Student: What are we starting from, and how does the binder sit?

Tutor: The target is a YCII-related domain-containing protein from Sphingobium, possibly just one domain of it.

Target sequence: MGTFVFEALDRPGMEARRLQARDLHRAYIRNTPTGMRCVLGGPLRERADGPMHGTLLVFEADNADDVRTFMANDPYQLADLFEMVTVWEWSLGLGHIVVG

The binder is a nanobody, with this starting sequence: EVQLVESGGGLVQAGGSLRLSCVASGITISGSLMAWYRQPPGNERDWVATIRKENTFYADSVKGRFTVSRDNAKNTLYLQMNSLEPEDTATYYCWDVNRDIWGQGTLVTVSS

Modelled complex:
């Protein structure tokens, strides 16, 4: 069991498509397989008043490959939003994750 | 040539049921991420339900009342709507997310 960061950056011009798929994506990541949980996440923006340009999610899971496999079927991935996807191993150093 | 066509809409009393169909032609939808959306009069299009393979997902407002399903032999997506409420009044659309193809919609009116 570890903590992993899923980081994805959108292809140019994808905000409208991202908005169309957002509810599908949110429903998908709340329904994880046994042994996996999405503990926080949200869109990335270059500026607070700018368009969404990516997604960052934090998972508890057994390993990074389980996260990659799960996210291969994410609605954002299937809608072809992303130009770059990286899964990082992560350790909480400061703060506390509050899962609502 | 490629199209999605919704049908089955109509006028129904609150508490009633309807089954919507979305027939695909020119493509095979069995492997696609398919969704139902609805647009209430004068409002934005809202997500209703999603299906891919055996996995289904629902908006909170319809959970337990609506069921999405697919008949691969007929290349058709369904939305079974039970316990309808006036707030369910909308034009209902199907969407092939992988291909970004929408149907033209079917109107559902729920009277009180």
């Amino acid at each position: 069991m570890g903590t992993f960061v899923f980081e994805a950056l959108d292809r140019p011009g994808m905000e409208a498509r991202r908005l169309q798929a957002r509810d599908l994506h949110r429903a998908y990541i709340r329904n994880t397989p046994t042994g996996m949980r999405c503990v926080l996440g949200g869109p990335l923006r270059e500026r607070a008043d700018g368009p969404m340009h990516g997604t960052l999610l934090v998972f508890e899971a057994d390993n990074a490959d389980d996260v990659r496999t799960f996210m291969a079927n994410d609605p954002y991935q299937l809608a072809d939003l992303f130009e770059m996807v990286t899964v990082w191993e992560w350790s909480l150093g400061l703060g506390h994750i509050v899962v609502g | 040539e490629v199209q999605l066509v919704e049908s089955g809409g109509g006028l129904v009393q609150a508490g009633g049921s309807l089954r919507l169909s979305c027939v695909a032609s020119g493509i095979t939808i069995s492997g696609s991420l398919m969704a139902w959306y609805r647009q209430p009069p004068g409002n934005e299009r809202d997500w209703v339900a999603t299906i891919r393979k055996e996995n289904t997902f629902y908006a909170d407002s319809v959970k337990g009342r609506f069921t999405v399903s697919r008949d691969n032999a007929k290349n058709t997506l369904y939305l079974q709507m039970n316990s309808l409420e006036p707030e369910d009044t909308a034009t209902y659309y199907c969407w092939d997310v992988n291909r970004d193809i929408w149907g033209q919609g079917t109107l559902v009116t729920v009277s009180s």

Numbering is sequential along each chain, not by an antibody scheme. All structures and binding effects here are computed predictions and may be mistaken.

The nanobody lies against a mostly helical patch. Its Leu33 in CDR1, Thr50 in CDR2 and framework Tyr37 and Trp47 gather around the target's Leu24, with Tyr37 also hydrogen bonding to the backbone of target Gln20. In CDR2, Arg52 and Phe57 reach target Asn73 and Tyr28 respectively, while CDR3 covers target Arg17, Gln20, Ala21 and Ala79.

Student: Binder Leu33 packs against the target's Leu24, Pro75 and Leu78. What does L33M do?

Tutor: Predicted binding is much weaker, and no reliable pose emerges. Methionine is also hydrophobic, but longer and more flexible, so it may fit poorly among these particular neighbours. The starting sequence remains the working design.

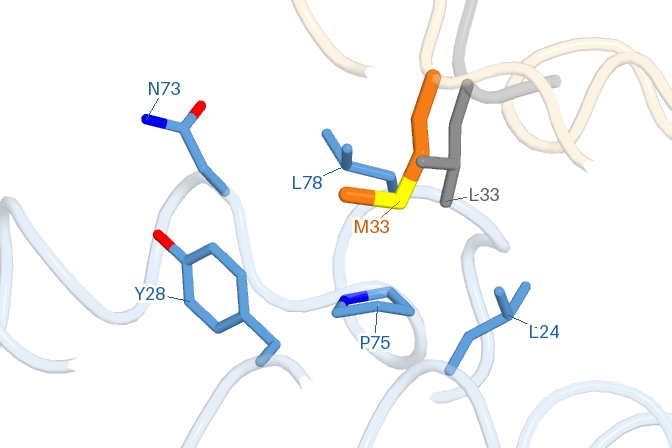
L33M near target Leu24, Pro75 and Leu78, with the old side chain gray, the new one orange and target residues blue. The close-ups each come from a single predicted structure, whose polar contacts are dashed; the text counts only contacts that most of the models share.

Student: What about F57Y? Phe57 rests on the target's Ala27, Tyr28 and Asn31.

Tutor: Predicted affinity is about the same. Tyrosine keeps all three contacts, and elsewhere binder Asn98 gains a hydrogen bond to the backbone of target Leu78. The added hydroxyl seems tolerated, but the substitution is not kept.

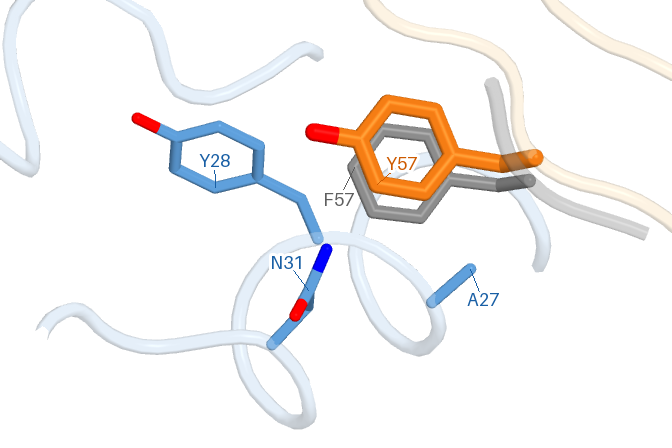
F57Y beside target Ala27, Tyr28 and Asn31.

Student: Arg52 hydrogen bonds to target Asn73 and leans on target Leu78. How does R52G fare?

Tutor: It scores below the working design, with its placement uncertain. Glycine has no side chain to supply either contact, and it may also loosen CDR2.

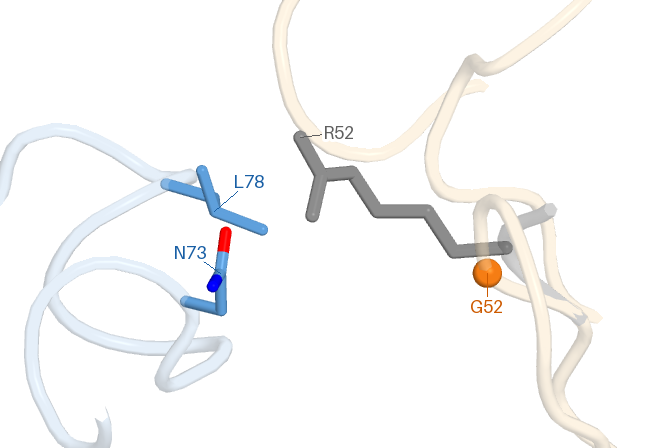
R52G laid onto the earlier pose, with target Asn73 and Leu78.

Student: Suppose F57Y+W95F. Phe57 has those same partners, and Trp95 covers target Gln20 and Ala21.

Tutor: Predicted affinity drops sharply, and the pose is unreliable. Since F57Y alone is neutral, W95F is the likely cause. Phenylalanine's smaller ring probably covers that stretch of helix less well.

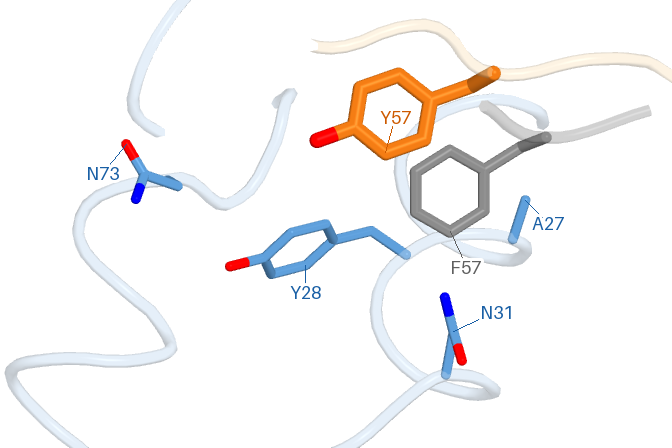
F57Y, from F57Y+W95F, with target Ala27, Tyr28, Asn31 and Asn73.

Student: And F57Y+D100A? Besides the ring by target Tyr28, this changes Asp100, which packs against target Arg17 and forms a salt bridge with it.

Tutor: That is a far poorer predicted binder, with no dependable pose. The same comparison points to D100A. Alanine cannot pair with arginine's positive charge, so I infer that the salt bridge matters.

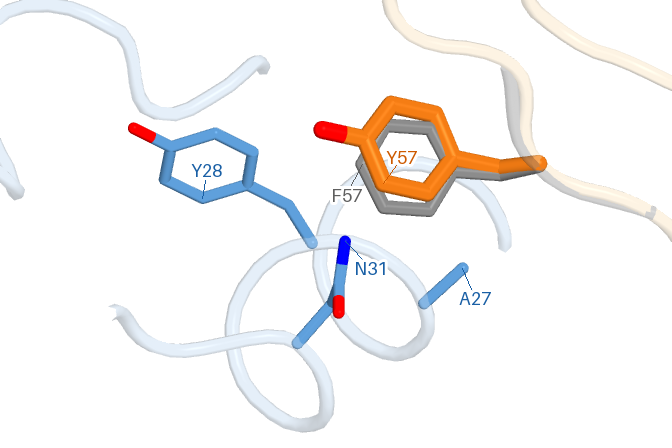
F57Y, from F57Y+D100A, laid onto the earlier pose by target Ala27, Tyr28 and Asn31.

Student: Binder Ala35 only grazes target Leu24, while Thr50 packs against it. What happens with A35L+T50S?

Tutor: The design scores far below the working design and finds no convincing placement. Leucine may crowd a tight space, or serine may give up useful nonpolar contact. The two effects cannot be separated here.

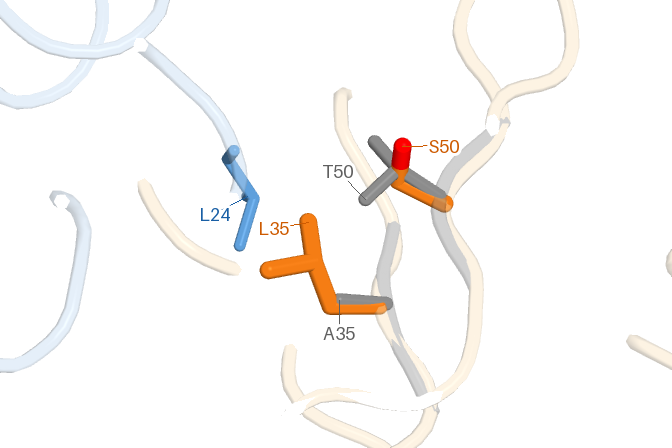
A35L+T50S laid onto the earlier pose, around target Leu24.

Student: How about F57N+V97F? Phe57 lies by target Tyr28, and Val97 touches target Ala79 while its backbone hydrogen bonds to target Arg17.

Tutor: Predicted binding is weaker, and the pose is uncertain. Asparagine removes an aromatic surface, while phenylalanine adds bulk where a compact residue sat. Either could be responsible.

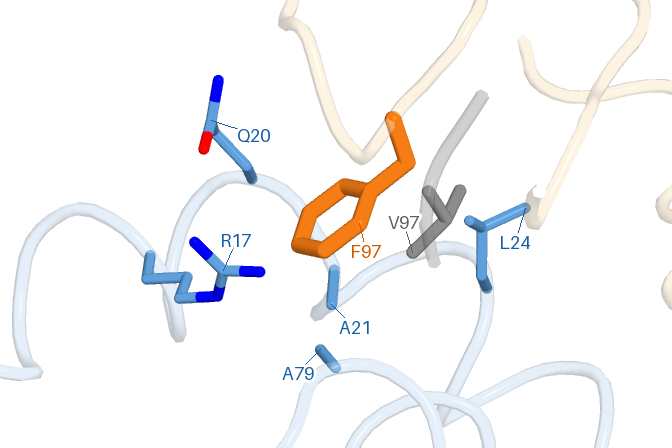
V97F, from F57N+V97F, with target Arg17, Gln20, Ala21, Leu24 and Ala79.

Student: What of A35L+R52Q, changing the alanine near target Leu24 and the arginine that meets target Asn73 and Leu78?

Tutor: Predicted affinity is much lower, without a trustworthy pose. Glutamine can hydrogen bond but has less reach than arginine. Both designs containing Leu35 also fare badly, which suggests crowding, although neither isolates it.

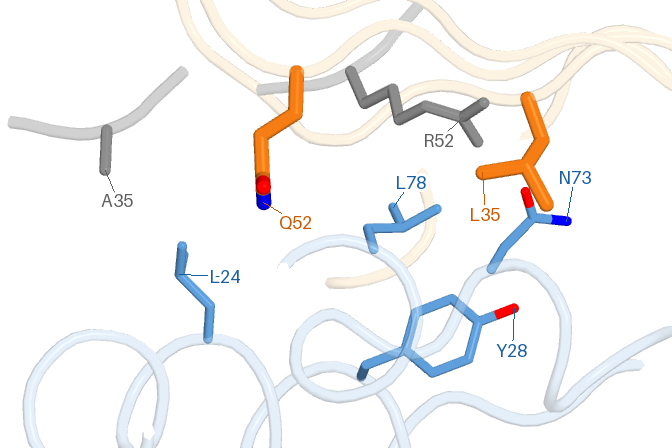
A35L+R52Q with target Leu24, Tyr28, Asn73 and Leu78.

Student: Then L33I+R52K? Leu33 sits against target Leu24, Pro75 and Leu78, and Arg52 shares Leu78 and bonds to Asn73.

Tutor: Predicted binding weakens greatly, and no clear pose forms. Isoleucine branches closer to the backbone than leucine, and lysine keeps arginine's charge without its broad, flat end. Shape may matter more than chemical class, though I cannot say at which position.

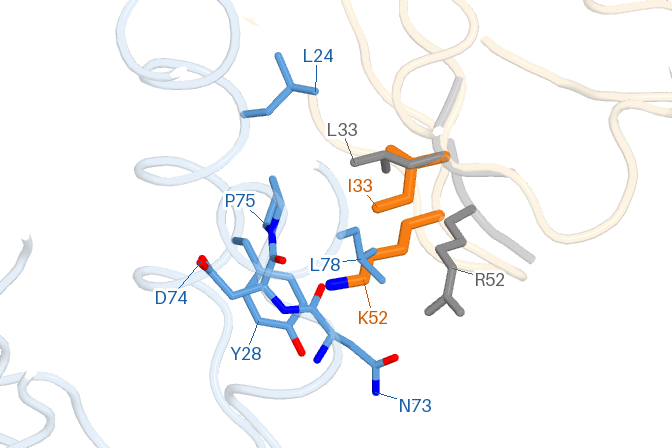
L33I+R52K laid onto the earlier pose, with target Leu24, Asn73, Pro75 and Leu78.

Student: What does F57Y+N98Q give? Phe57 is on target Ala27, Tyr28 and Asn31, and Asn98 just brushes target Arg17 and Leu78.

Tutor: Predicted affinity increases, and this becomes the working design. Tyr57 keeps the ring's contacts, and Gln98 now packs against target Leu78. With F57Y neutral on its own, the gain probably comes from glutamine, whose extra methylene may help it reach the leucine.

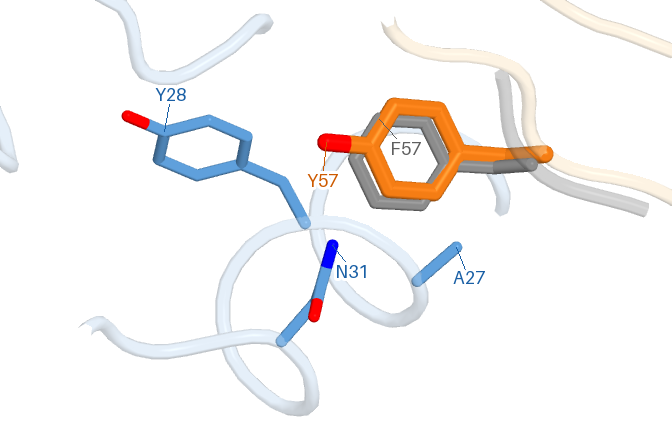
F57Y, from F57Y+N98Q, against target Ala27, Tyr28 and Asn31.

Student: From there, what about T50A+R52W? Thr50 contacts target Leu24, and Arg52 still meets target Asn73 and Leu78.

Tutor: It is a better predicted binder, so both substitutions join the working design. Ala50 still touches Leu24. Trp52 keeps a hydrogen bond to Asn73 and packs against both Asn73 and Leu78, while binder Tyr37 shifts its packing from target Leu24 to Gln20.

Tryptophan, like arginine, offers a large, flat group with a hydrogen bond donor, which glycine and lysine lack and glutamine offers only in smaller form. Alanine might make room for it, but neither substitution earns the credit alone.

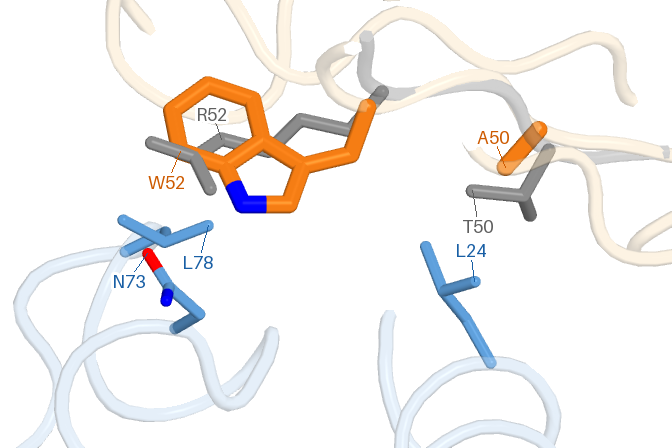
T50A+R52W with target Leu24, Asn73 and Leu78.

Student: Leu33 still meets target Leu24, Pro75 and Leu78. What is the effect of L33S?

Tutor: Predicted affinity decreases steeply. Ser33 makes only glancing contact with Leu78. Binder Trp52 picks up target Leu24 and Tyr28, and its hydrogen bond moves to the backbone of Asn73. That apparently cannot make up for a small polar residue leaving the hydrophobic patch uncovered.

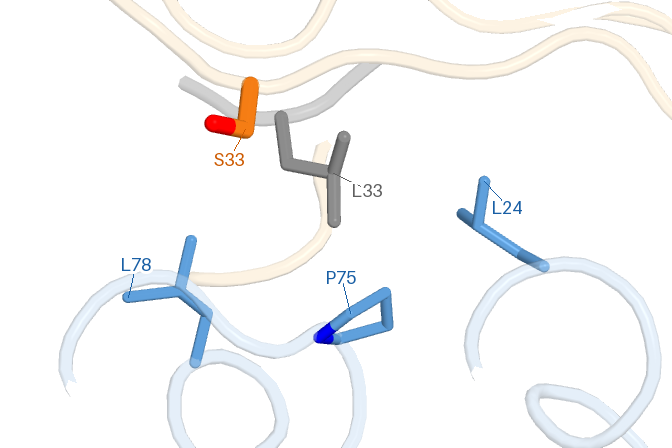
L33S with target Leu24, Pro75 and Leu78.

Student: And Y57K+V97F? In this working design Tyr57 packs on target Tyr28, and Val97 meets target Arg17 and Ala79.

Tutor: It scores far below the working design, and its placement is unreliable. As with F57N+V97F, the ring at 57 goes while bulk arrives at 97, so the blame stays unresolved.

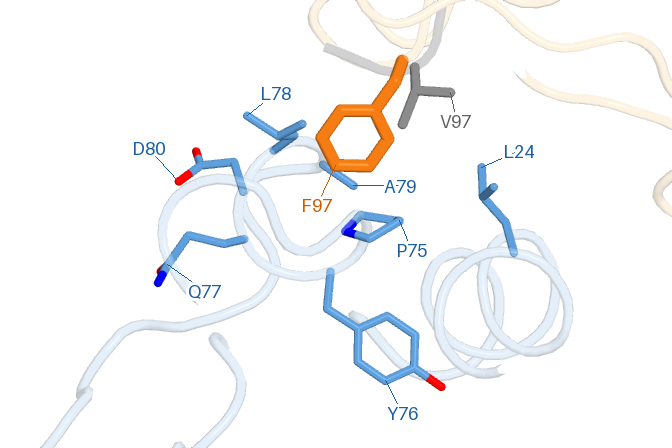
V97F, from Y57K+V97F, laid onto the earlier pose near target Leu24, Pro75, Leu78 and Ala79.

Student: How does A35Y+Y57F do, with Ala35 at the edge of target Leu24 and Tyr57 against target Tyr28?

Tutor: Predicted binding is far weaker, with no credible pose. Phenylalanine and tyrosine are interchangeable at 57 in the starting design, so suspicion falls on Tyr35. Like leucine, it may be too large for that spot.

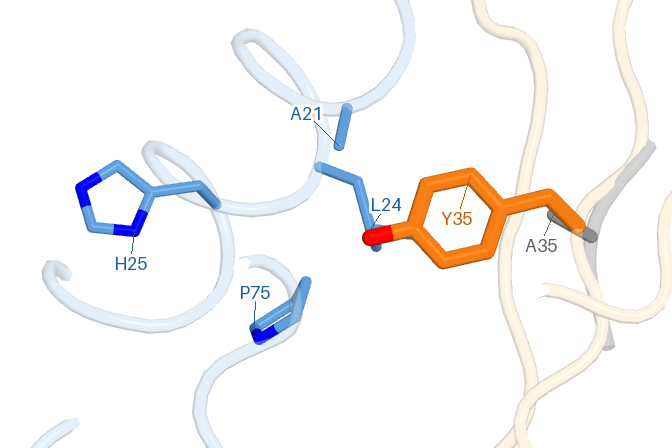
A35Y, from A35Y+Y57F, laid onto the earlier pose by target Ala21, Leu24, His25 and Pro75.

Student: What about L33K+V97G? Leu33 covers target Leu24, Pro75 and Leu78, and Val97 contacts target Arg17 and Ala79.

Tutor: The result is a much poorer predicted binder whose pose is in doubt. Lysine would bring a charge into a nonpolar patch, and glycine would remove packing and make CDR3 more flexible. Both could contribute.

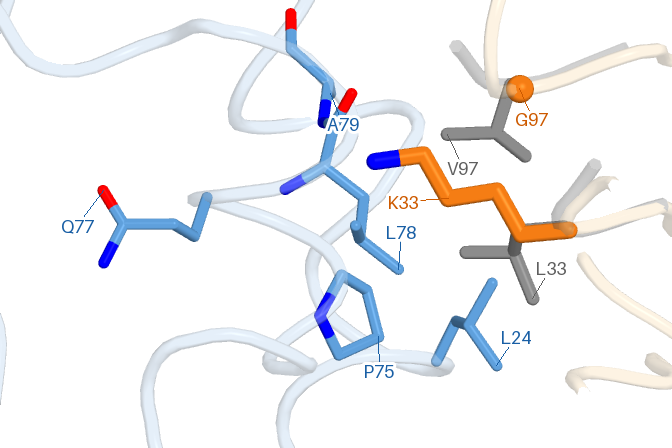
L33K+V97G laid onto the earlier pose, with target Leu24, Pro75, Leu78 and Ala79.

Student: What does L33M do in the present working design, where Leu33 has those same three target partners?

Tutor: Predicted affinity is higher, and the substitution is kept. Met33 packs against Leu24, Pro75 and Leu78. Binder Val97 loses its backbone hydrogen bond to target Arg17 but gains contact with Leu78, and framework Trp102 now touches target Gln20.

The same substitution is strongly unfavorable in the starting design, so its effect depends on the background. Perhaps Ala50 and Trp52 reshape the space to suit a flexible chain, but the contacts alone do not explain the reversal.

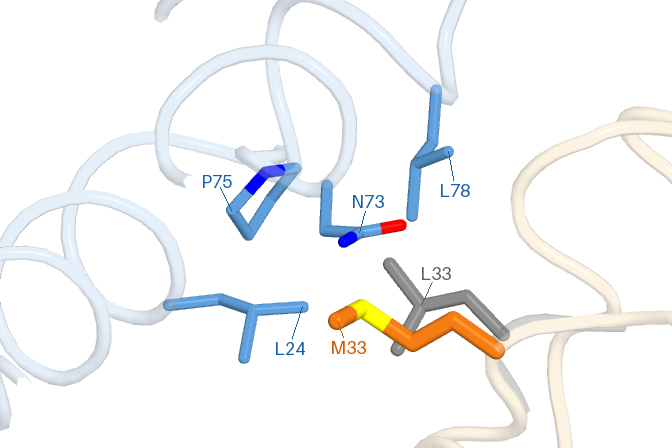
L33M with target Leu24, Asn73, Pro75 and Leu78.

Student: Which design comes out best overall?

Tutor: That one, carrying L33M+T50A+R52W+F57Y+N98Q. Its predicted binding is far stronger than the starting design's, and its interface is modelled with confidence.

Final sequence: EVQLVESGGGLVQAGGSLRLSCVASGITISGSMMAWYRQPPGNERDWVAAIWKENTYYADSVKGRFTVSRDNAKNTLYLQMNSLEPEDTATYYCWDVQRDIWGQGTLVTVSS

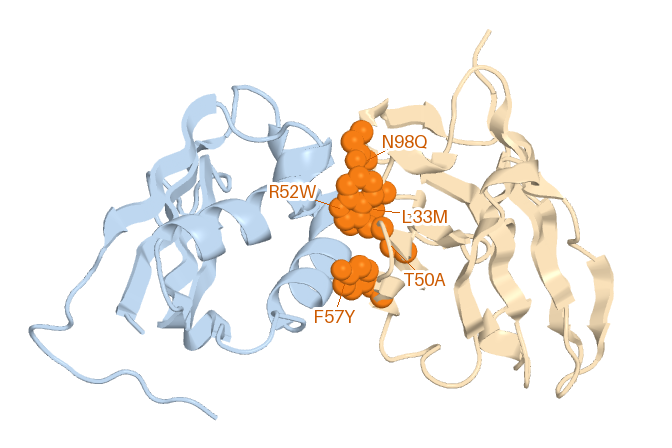
The whole final complex, with the target pale blue, the binder pale orange and the side chains that differ from the start as orange spheres.

Student: So what does this target want from a binder?

Tutor: The predictions favor nonpolar cover over the target's Leu24, Pro75 and Leu78. Binder position 33 supplies it with leucine or, given the right neighbours, methionine, supported by Trp47, Ala50, Val97 and Gln98. They also favor a large, flat hydrogen bond donor at 52 facing target Asn73, with tryptophan alongside Ala50 doing best.

Around that core, the favored designs keep an aromatic ring at 57 by target Tyr28, Tyr37 and Trp95 against target Gln20, and an acidic residue at 100 paired with target Arg17.

The predictions argue against serine at 33, glycine at 52, a smaller ring at 95 and loss of the charge at 100. Bulk at 35 or 97, lysine at 33 and nonaromatic residues at 57 also look unfavorable, although those appear only in paired substitutions. Each preference should be judged in its background, since even one side chain can lower predicted affinity in one design and raise it in another.